User: The target is a PPOX class F420-dependent oxidoreductase from Actinomycetes, possibly just one domain of it, and the binder is a nanobody.

Target sequence: MRSRERFVAEPCAILGSIDHVSGGPHQVPVTFVVLERDGADHLYVPLDHKPKTSPNLKRFRNIRAHPTVSLLVNHYDPDWNHLWWAKADGSAVVTEADELPADLAEAFAAKYSQYVQLTPAGVVIDVTVTRWSGWSFTEL

Starting nanobody: QVQLQESGGGLVQPGGSLRLSCAASGTTVRFNLMGWYRQAPGKERELVASIIGNGNTNYAESVEGRFTISRDNVKNTLYLQMNSLKPEDTAMYYCRDINRTSWGQGTQVTVSS

What does the site look like?

Expert: It comprises two helical stretches of the target, Arg4 to Ala9 and Asp103 to Ser113, with adjoining loop residues and a strand from Val34 to Glu36. Small alanines lie among charged side chains. Numbering is sequential along each chain, not an antibody scheme. All structures and binding effects here are model predictions, not experimental findings.

User: The first trial gives the nanobody methionine in place of Ser50 and threonine in place of Asn58. What happens?

Expert: The pair is predicted to be strongly deleterious. Both original CDR2 residues hydrogen-bond to the backbone of target Ala110. Met50 only rests against that alanine, Thr58 makes no lasting contact, and nearby packing is lost. Losing both bonds probably matters. The starting nanobody remains the working design.

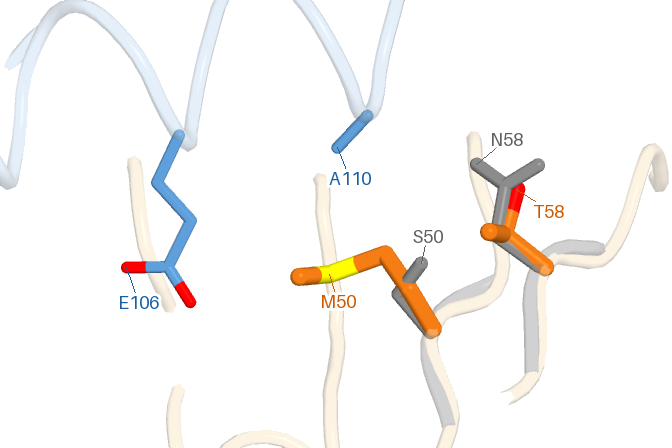
Met50 and Thr58 near target Glu106 and Ala110, with the old binder overlaid on the new pose; old side chains are gray, new ones orange and target residues blue. The close-ups each come from a single predicted structure, whose polar contacts are dashed; the text counts only contacts that most of the models share.

User: What about tyrosine in place of Phe31 and histidine in place of Ile98?

Expert: This is predicted to be beneficial, and both substitutions enter the working design. In CDR3, Ile98 meets only target Ala107, whereas His98 also covers Glu106 and Ala110. Its flat, polar ring may suit alanines bordered by an acid. In CDR1, Tyr31 keeps target Glu5 but loses Arg2. The binder's Arg45 gains a salt bridge to target Glu106, while its Thr28 loses a hydrogen bond to Glu5. Neither substitution can take sole credit.

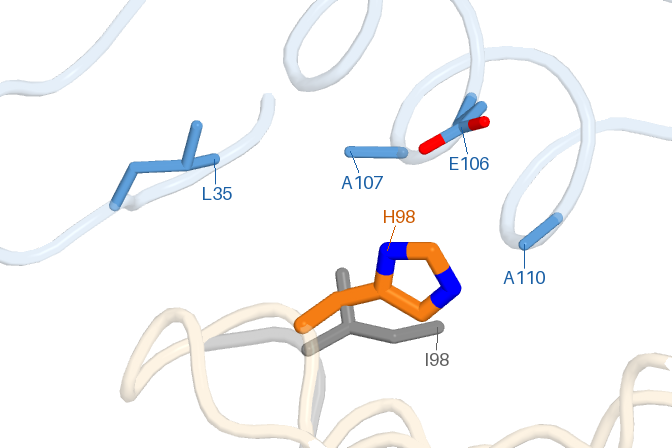
Histidine in place of Ile98, with target Leu35, Glu106, Ala107 and Ala110.

User: And isoleucine in place of His98, with tyrosine in place of Asn99?

Expert: A deleterious effect is predicted, so the working design stands. Ile98 again reaches only target Ala107, and the Arg45 salt bridge disappears. Tyr99 lies along the target strand and hydrogen-bonds to Asp41, but gives up Asn99's contact with Val8 and its bond to the Val34 backbone. The new contacts apparently do not compensate.

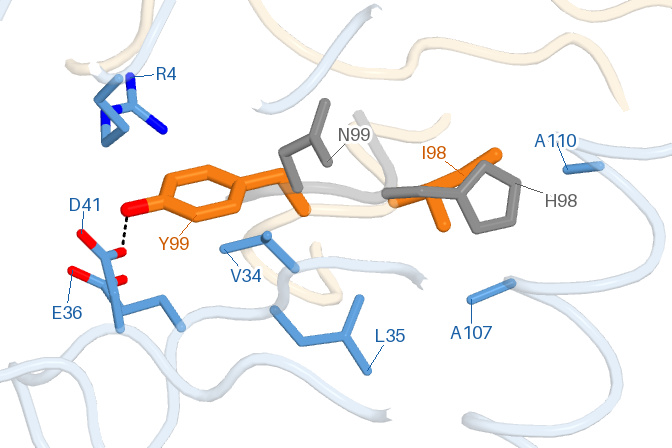
Ile98 and Tyr99 near target Val34, Leu35, Glu36, Asp41 and Ala107.

User: How does histidine in place of Tyr31 fare with asparagine in place of His98?

Expert: They are predicted to be strongly deleterious. His31 adds a hydrogen bond to target Glu5, but Asn98 only grazes the helix that histidine covers. The binder's Tyr37 and Arg45 also lose target Glu106. Polarity alone seems insufficient at position 98.

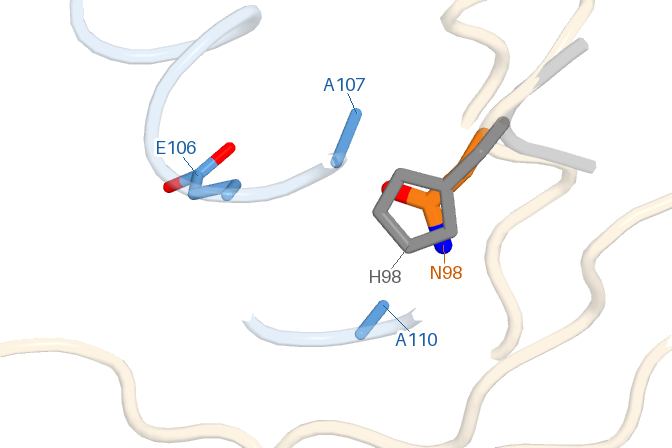
Asparagine in place of His98, with target Glu106, Ala107 and Ala110.

User: What about valine in place of Leu33 and lysine in place of Thr101?

Expert: The prediction is again strongly deleterious. Leu33, in CDR1, spans target Ala107, Ala110 and Lys111; the shorter valine misses Ala107. Lys101 keeps threonine's contacts with target Leu35 and the Glu36 backbone. Other binder residues lose target Glu106 and Ala9, suggesting a looser fit overall.

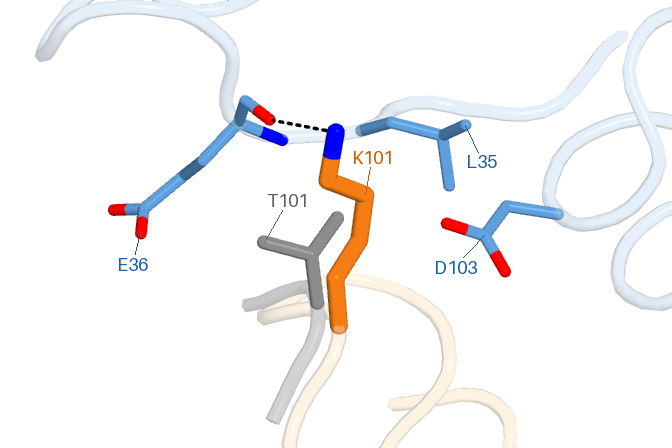
Lysine in place of Thr101, with target Leu35, Glu36 and Asp103.

User: Next is arginine in place of Leu33 with glutamine in place of His98.

Expert: That is predicted to be strongly deleterious. No reliable binding arrangement emerges, so new contacts cannot be assigned. Both original residues cover target Ala107 and Ala110, where burying a charge would plausibly be costly.

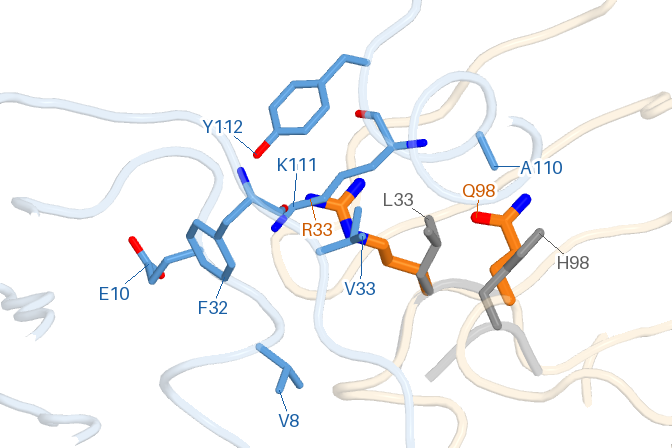
Arg33 and Gln98, overlaid on the earlier design's pose, near target Val8, Ala110 and Lys111.

User: And tryptophan in place of Tyr31, with leucine in place of Ile52?

Expert: These are predicted to be beneficial, and both join the working design. Trp31 keeps the packing on target Glu5, adds a hydrogen bond to it and extends to Arg6. An indole offers both a broad face and a hydrogen-bond donor. Leu52, in CDR2, retains target Ala9 and Lys111 and adds Pro11, perhaps because it branches farther out than isoleucine. The binder's Asn54 also gains a backbone-to-backbone hydrogen bond with target Ala9. The gain belongs to the pair.

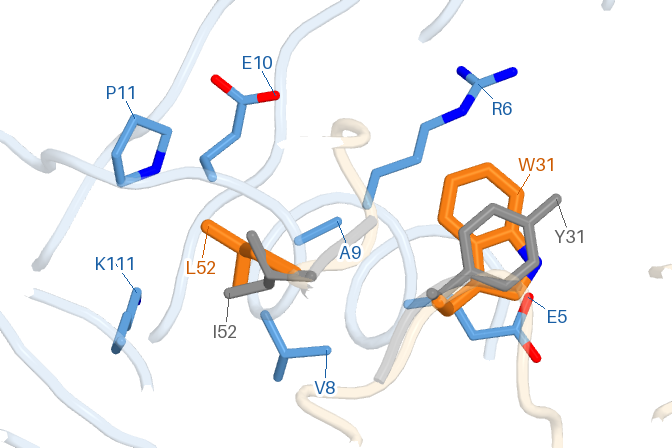
Trp31 and Leu52 with target Glu5, Arg6, Ala9, Pro11 and Lys111.

User: What does tryptophan in place of both Leu33 and Leu52 do?

Expert: It is predicted to be strongly deleterious, leaving the complex without a dependable pose. Both leucines touch target Lys111, and two bulky rings may not fit so close together.

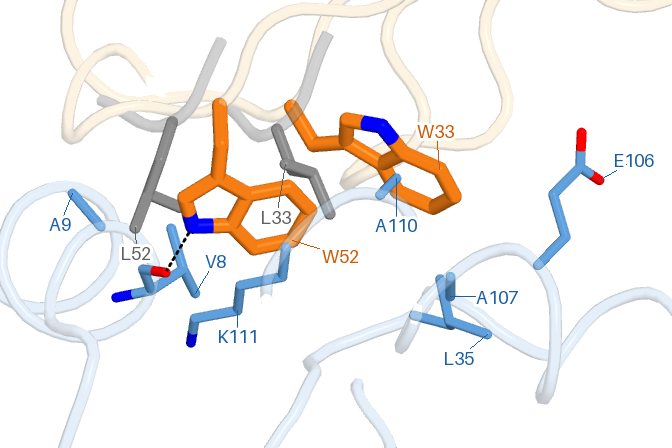
Trp33 and Trp52 near target Ala9, Ala107, Ala110 and Lys111.

User: How about alanine in place of Leu33 and lysine in place of Arg96?

Expert: This too is predicted to be strongly deleterious, and the binder's placement is uncertain. Arg96, salt-bridged to target Glu106 at the start, only brushes Asp103 in the working design. Removing leucine's nonpolar bulk is therefore the likelier cause.

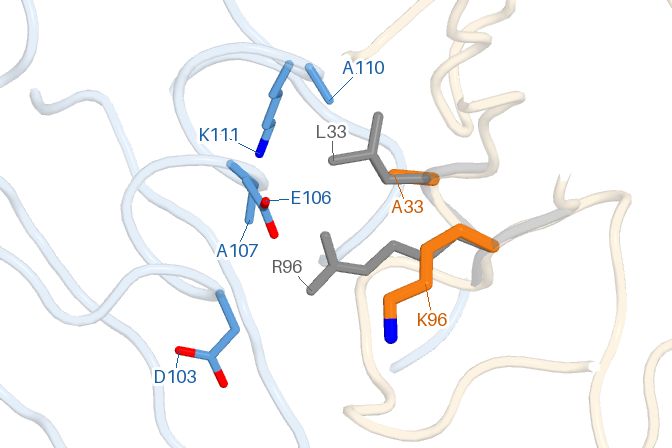
Ala33 and Lys96, overlaid on the earlier design's pose, near target Asp103, Glu106 and Ala110.

User: What about serine in place of Asn54 and glutamine in place of His98?

Expert: A strongly deleterious result is predicted, with no trustworthy pose. Asn54 bonds to target Ala9 through its backbone, which serine could also do in principle. That puts more suspicion on losing the histidine ring.

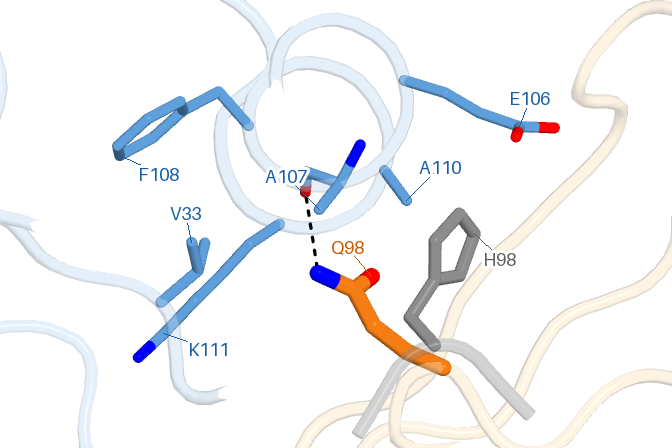
Glutamine in place of His98, near target Glu106, Ala107 and Ala110.

User: And methionine in place of Leu52, with histidine in place of Thr101?

Expert: The combination is predicted to be deleterious. Met52 keeps target Pro11 and Lys111 but loses Ala9. His101 retains threonine's contacts and adds packing on target Glu36, yet the binder's His98 loses Glu106 and its Asn99 loses Val8. Either substitution could be disturbing the fit.

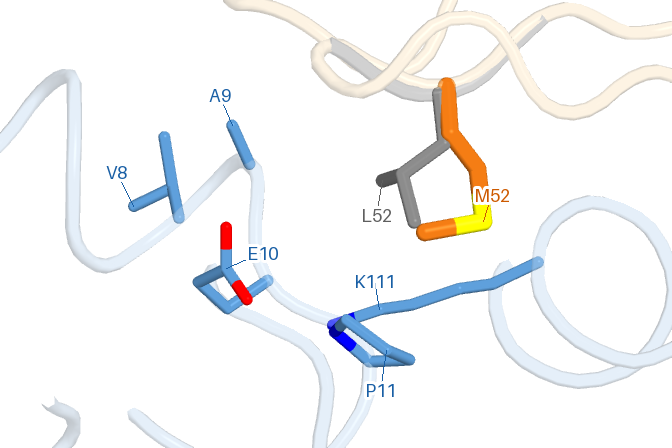
Methionine in place of Leu52, with target Ala9, Pro11 and Lys111.

User: How do lysine in place of Trp31 and glutamine in place of Leu33 fare?

Expert: They are predicted to be strongly deleterious, and no clear docking arrangement remains. Lysine could in principle pair with target Glu5, but lacks the ring's breadth, while glutamine brings an amide to the alanines that leucine covers.

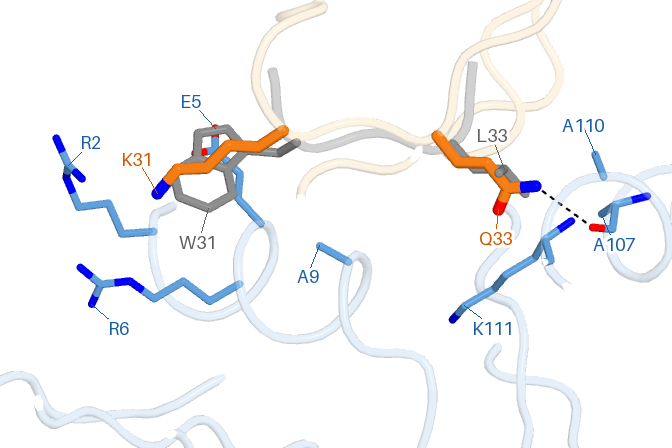
Lys31 and Gln33 near target Glu5, Arg6, Ala107 and Ala110.

User: What about methionine in place of Leu52 with glutamine in place of His98?

Expert: That pairing is predicted to be strongly deleterious, and its pose is unresolved. Met52 still allows a defined complex when paired with His101, whereas no variant with Gln98 has one. This implicates glutamine, although it never appears alone.

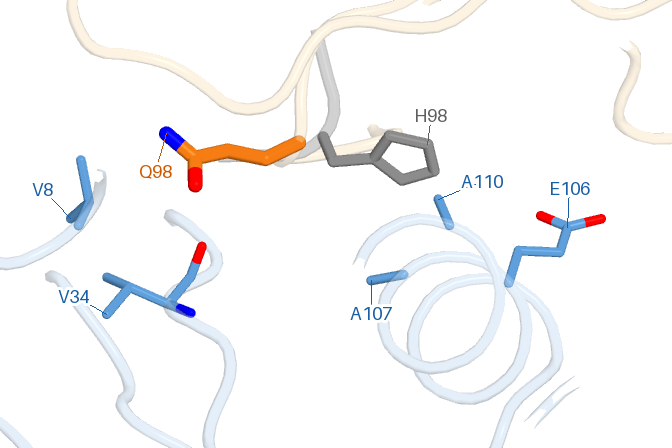
Glutamine in place of His98, overlaid on the earlier design's pose, near target Glu106, Ala107 and Ala110.

User: Next is arginine in place of Gly53 with tyrosine in place of Arg96.

Expert: The predicted effect is strongly deleterious. Arg53 presses against target Ala9, which glycine only skims, but the binder's Leu52 loses Ala9 and Pro11, and Asn54 loses its backbone bond. Tyr96, like arginine, scarcely reaches target Asp103. A large residue at position 53 may push CDR2 away.

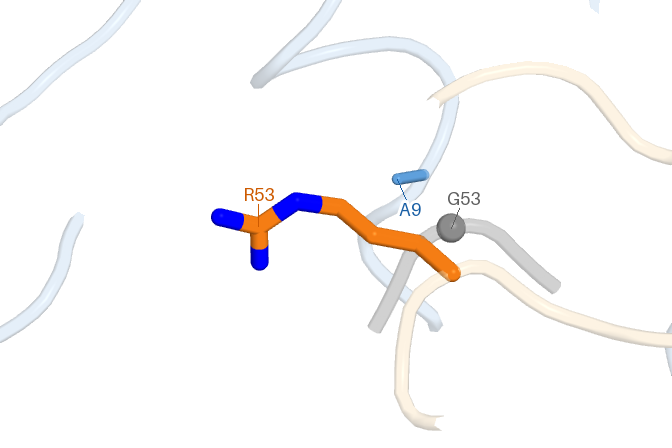
Arginine in place of Gly53, with target Ala9.

User: And lysine in place of Asn58, with tyrosine in place of Asn99?

Expert: These are predicted to be deleterious. Lys58 lies against target Lys111 and Tyr112, giving up Ser113 and the bond to the Ala110 backbone. Tyr99 spreads over the target strand, Arg4 and Asp41, but again loses Val8 and the Val34 backbone bond. The binder's Trp31 and Leu52 also lose packing. Broader contact seems a poor trade for the asparagines' bonds.

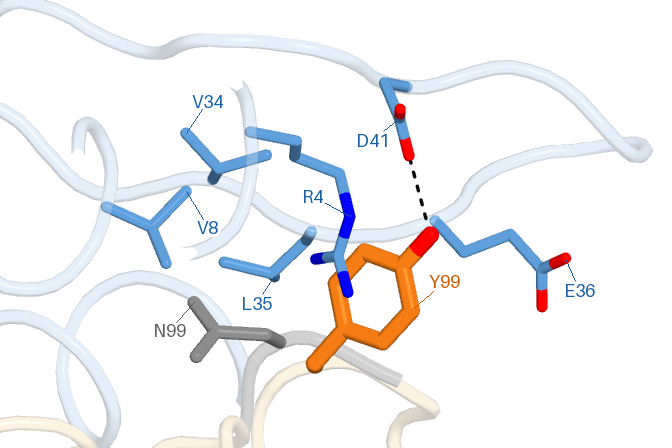
Tyrosine in place of Asn99, with target Arg4, Val34, Leu35, Glu36 and Asp41.

User: What happens with glutamate in place of Ser50 and alanine in place of Gly53?

Expert: The change is predicted to be strongly deleterious, without a credible pose. Glutamate is larger than serine and ordinarily cannot donate a hydrogen bond to the backbone of target Ala110. Alanine might also crowd target Ala9.

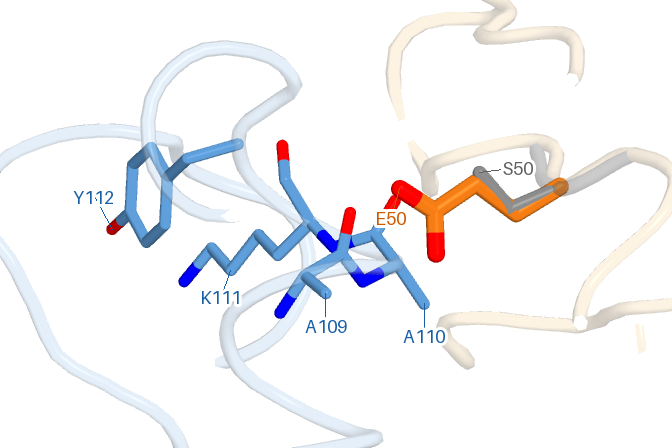
Glutamate in place of Ser50, overlaid on the earlier design's pose, near target Ala110 and Lys111.

User: How about alanine in place of Leu33 and proline in place of Leu52?

Expert: Together they are predicted to be strongly deleterious. Ala33 retains only target Ala110, and Pro52 only Lys111. The binder's Asn54 gains a hydrogen bond to target Glu10, but Asn58 and Thr101 lose their bonds to the target backbone. Shortening both leucines probably leaves the interface underpacked.

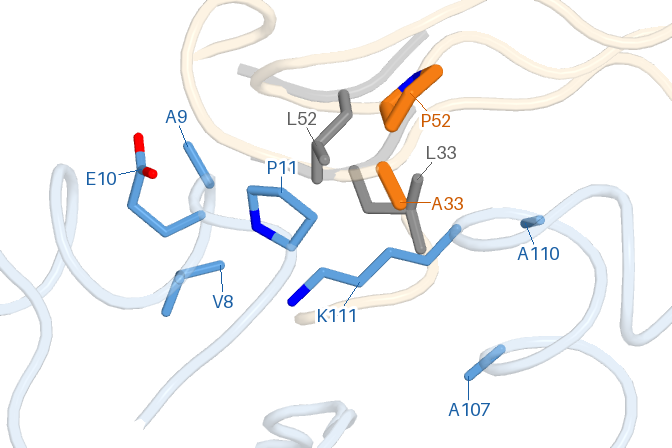
Ala33 and Pro52 with target Ala9, Pro11, Ala107, Ala110 and Lys111.

User: And tyrosine in place of Leu33, with alanine in place of Gly53?

Expert: The outcome is predicted to be strongly deleterious, with no settled placement. Tyrosine may fit poorly where leucine meets target Ala107, Ala110 and Lys111, but Ala53 also appears in another variant with an uncertain pose, so the cause is ambiguous.

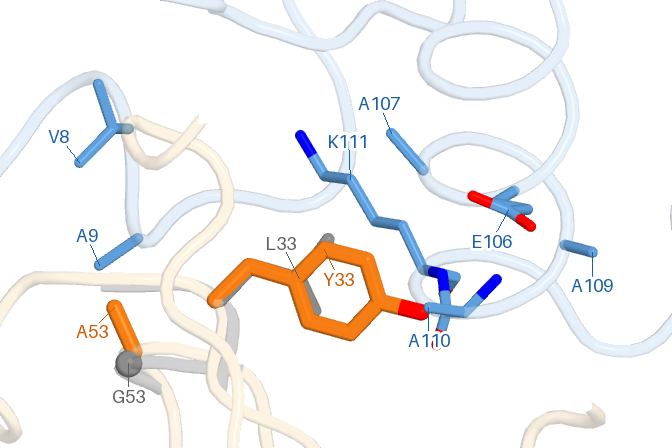
Tyr33 and Ala53, overlaid on the earlier design's pose, near target Ala9, Ala107, Ala110 and Lys111.

User: Which design comes out best overall?

Expert: The working design, with tryptophan in place of Phe31, leucine in place of Ile52 and histidine in place of Ile98. It is predicted to bind far better than the starting nanobody, and its modelled interface is well defined.

Final nanobody: QVQLQESGGGLVQPGGSLRLSCAASGTTVRWNLMGWYRQAPGKERELVASILGNGNTNYAESVEGRFTISRDNVKNTLYLQMNSLKPEDTAMYYCRDHNRTSWGQGTQVTVSS

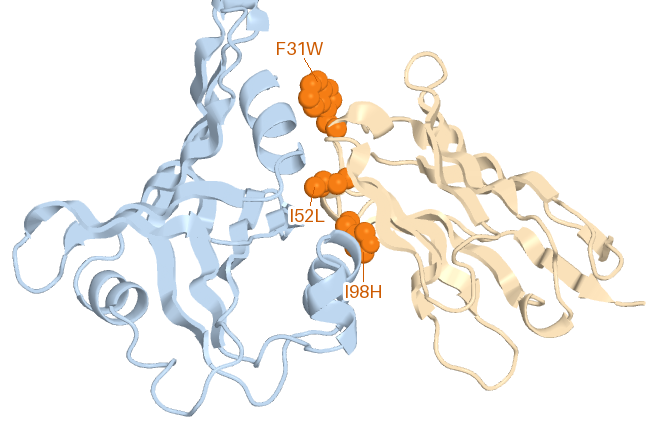
The whole final complex, with the target pale blue, the binder pale orange and side chains that differ from the start as orange spheres.

User: What does this target want from a binder?

Expert: The predictions favor close packing on the target's Ala107, Ala110 and Lys111, with medium-sized side chains: leucine at binder position 33 and a compact, polar histidine ring at 98, which also reaches Glu106. On the other helix, they favor a broad ring that donates a hydrogen bond, Trp31, over target Glu5 and Arg6. Leu52 bridges the two regions through target Ala9, Pro11 and Lys111.

Small polar side chains anchor the binder to the target backbone: Ser50 and Asn58 at Ala110, and Asn99 and Thr101 along Val34 to Glu36. The binder's Arg100 adds a salt bridge to target Glu36.

The predictions disfavor replacing Leu33 with anything tried, putting an amide at 98, enlarging Gly53, or trading those backbone bonds for bulk. Because the substitutions come in pairs, each single-position preference remains an inference.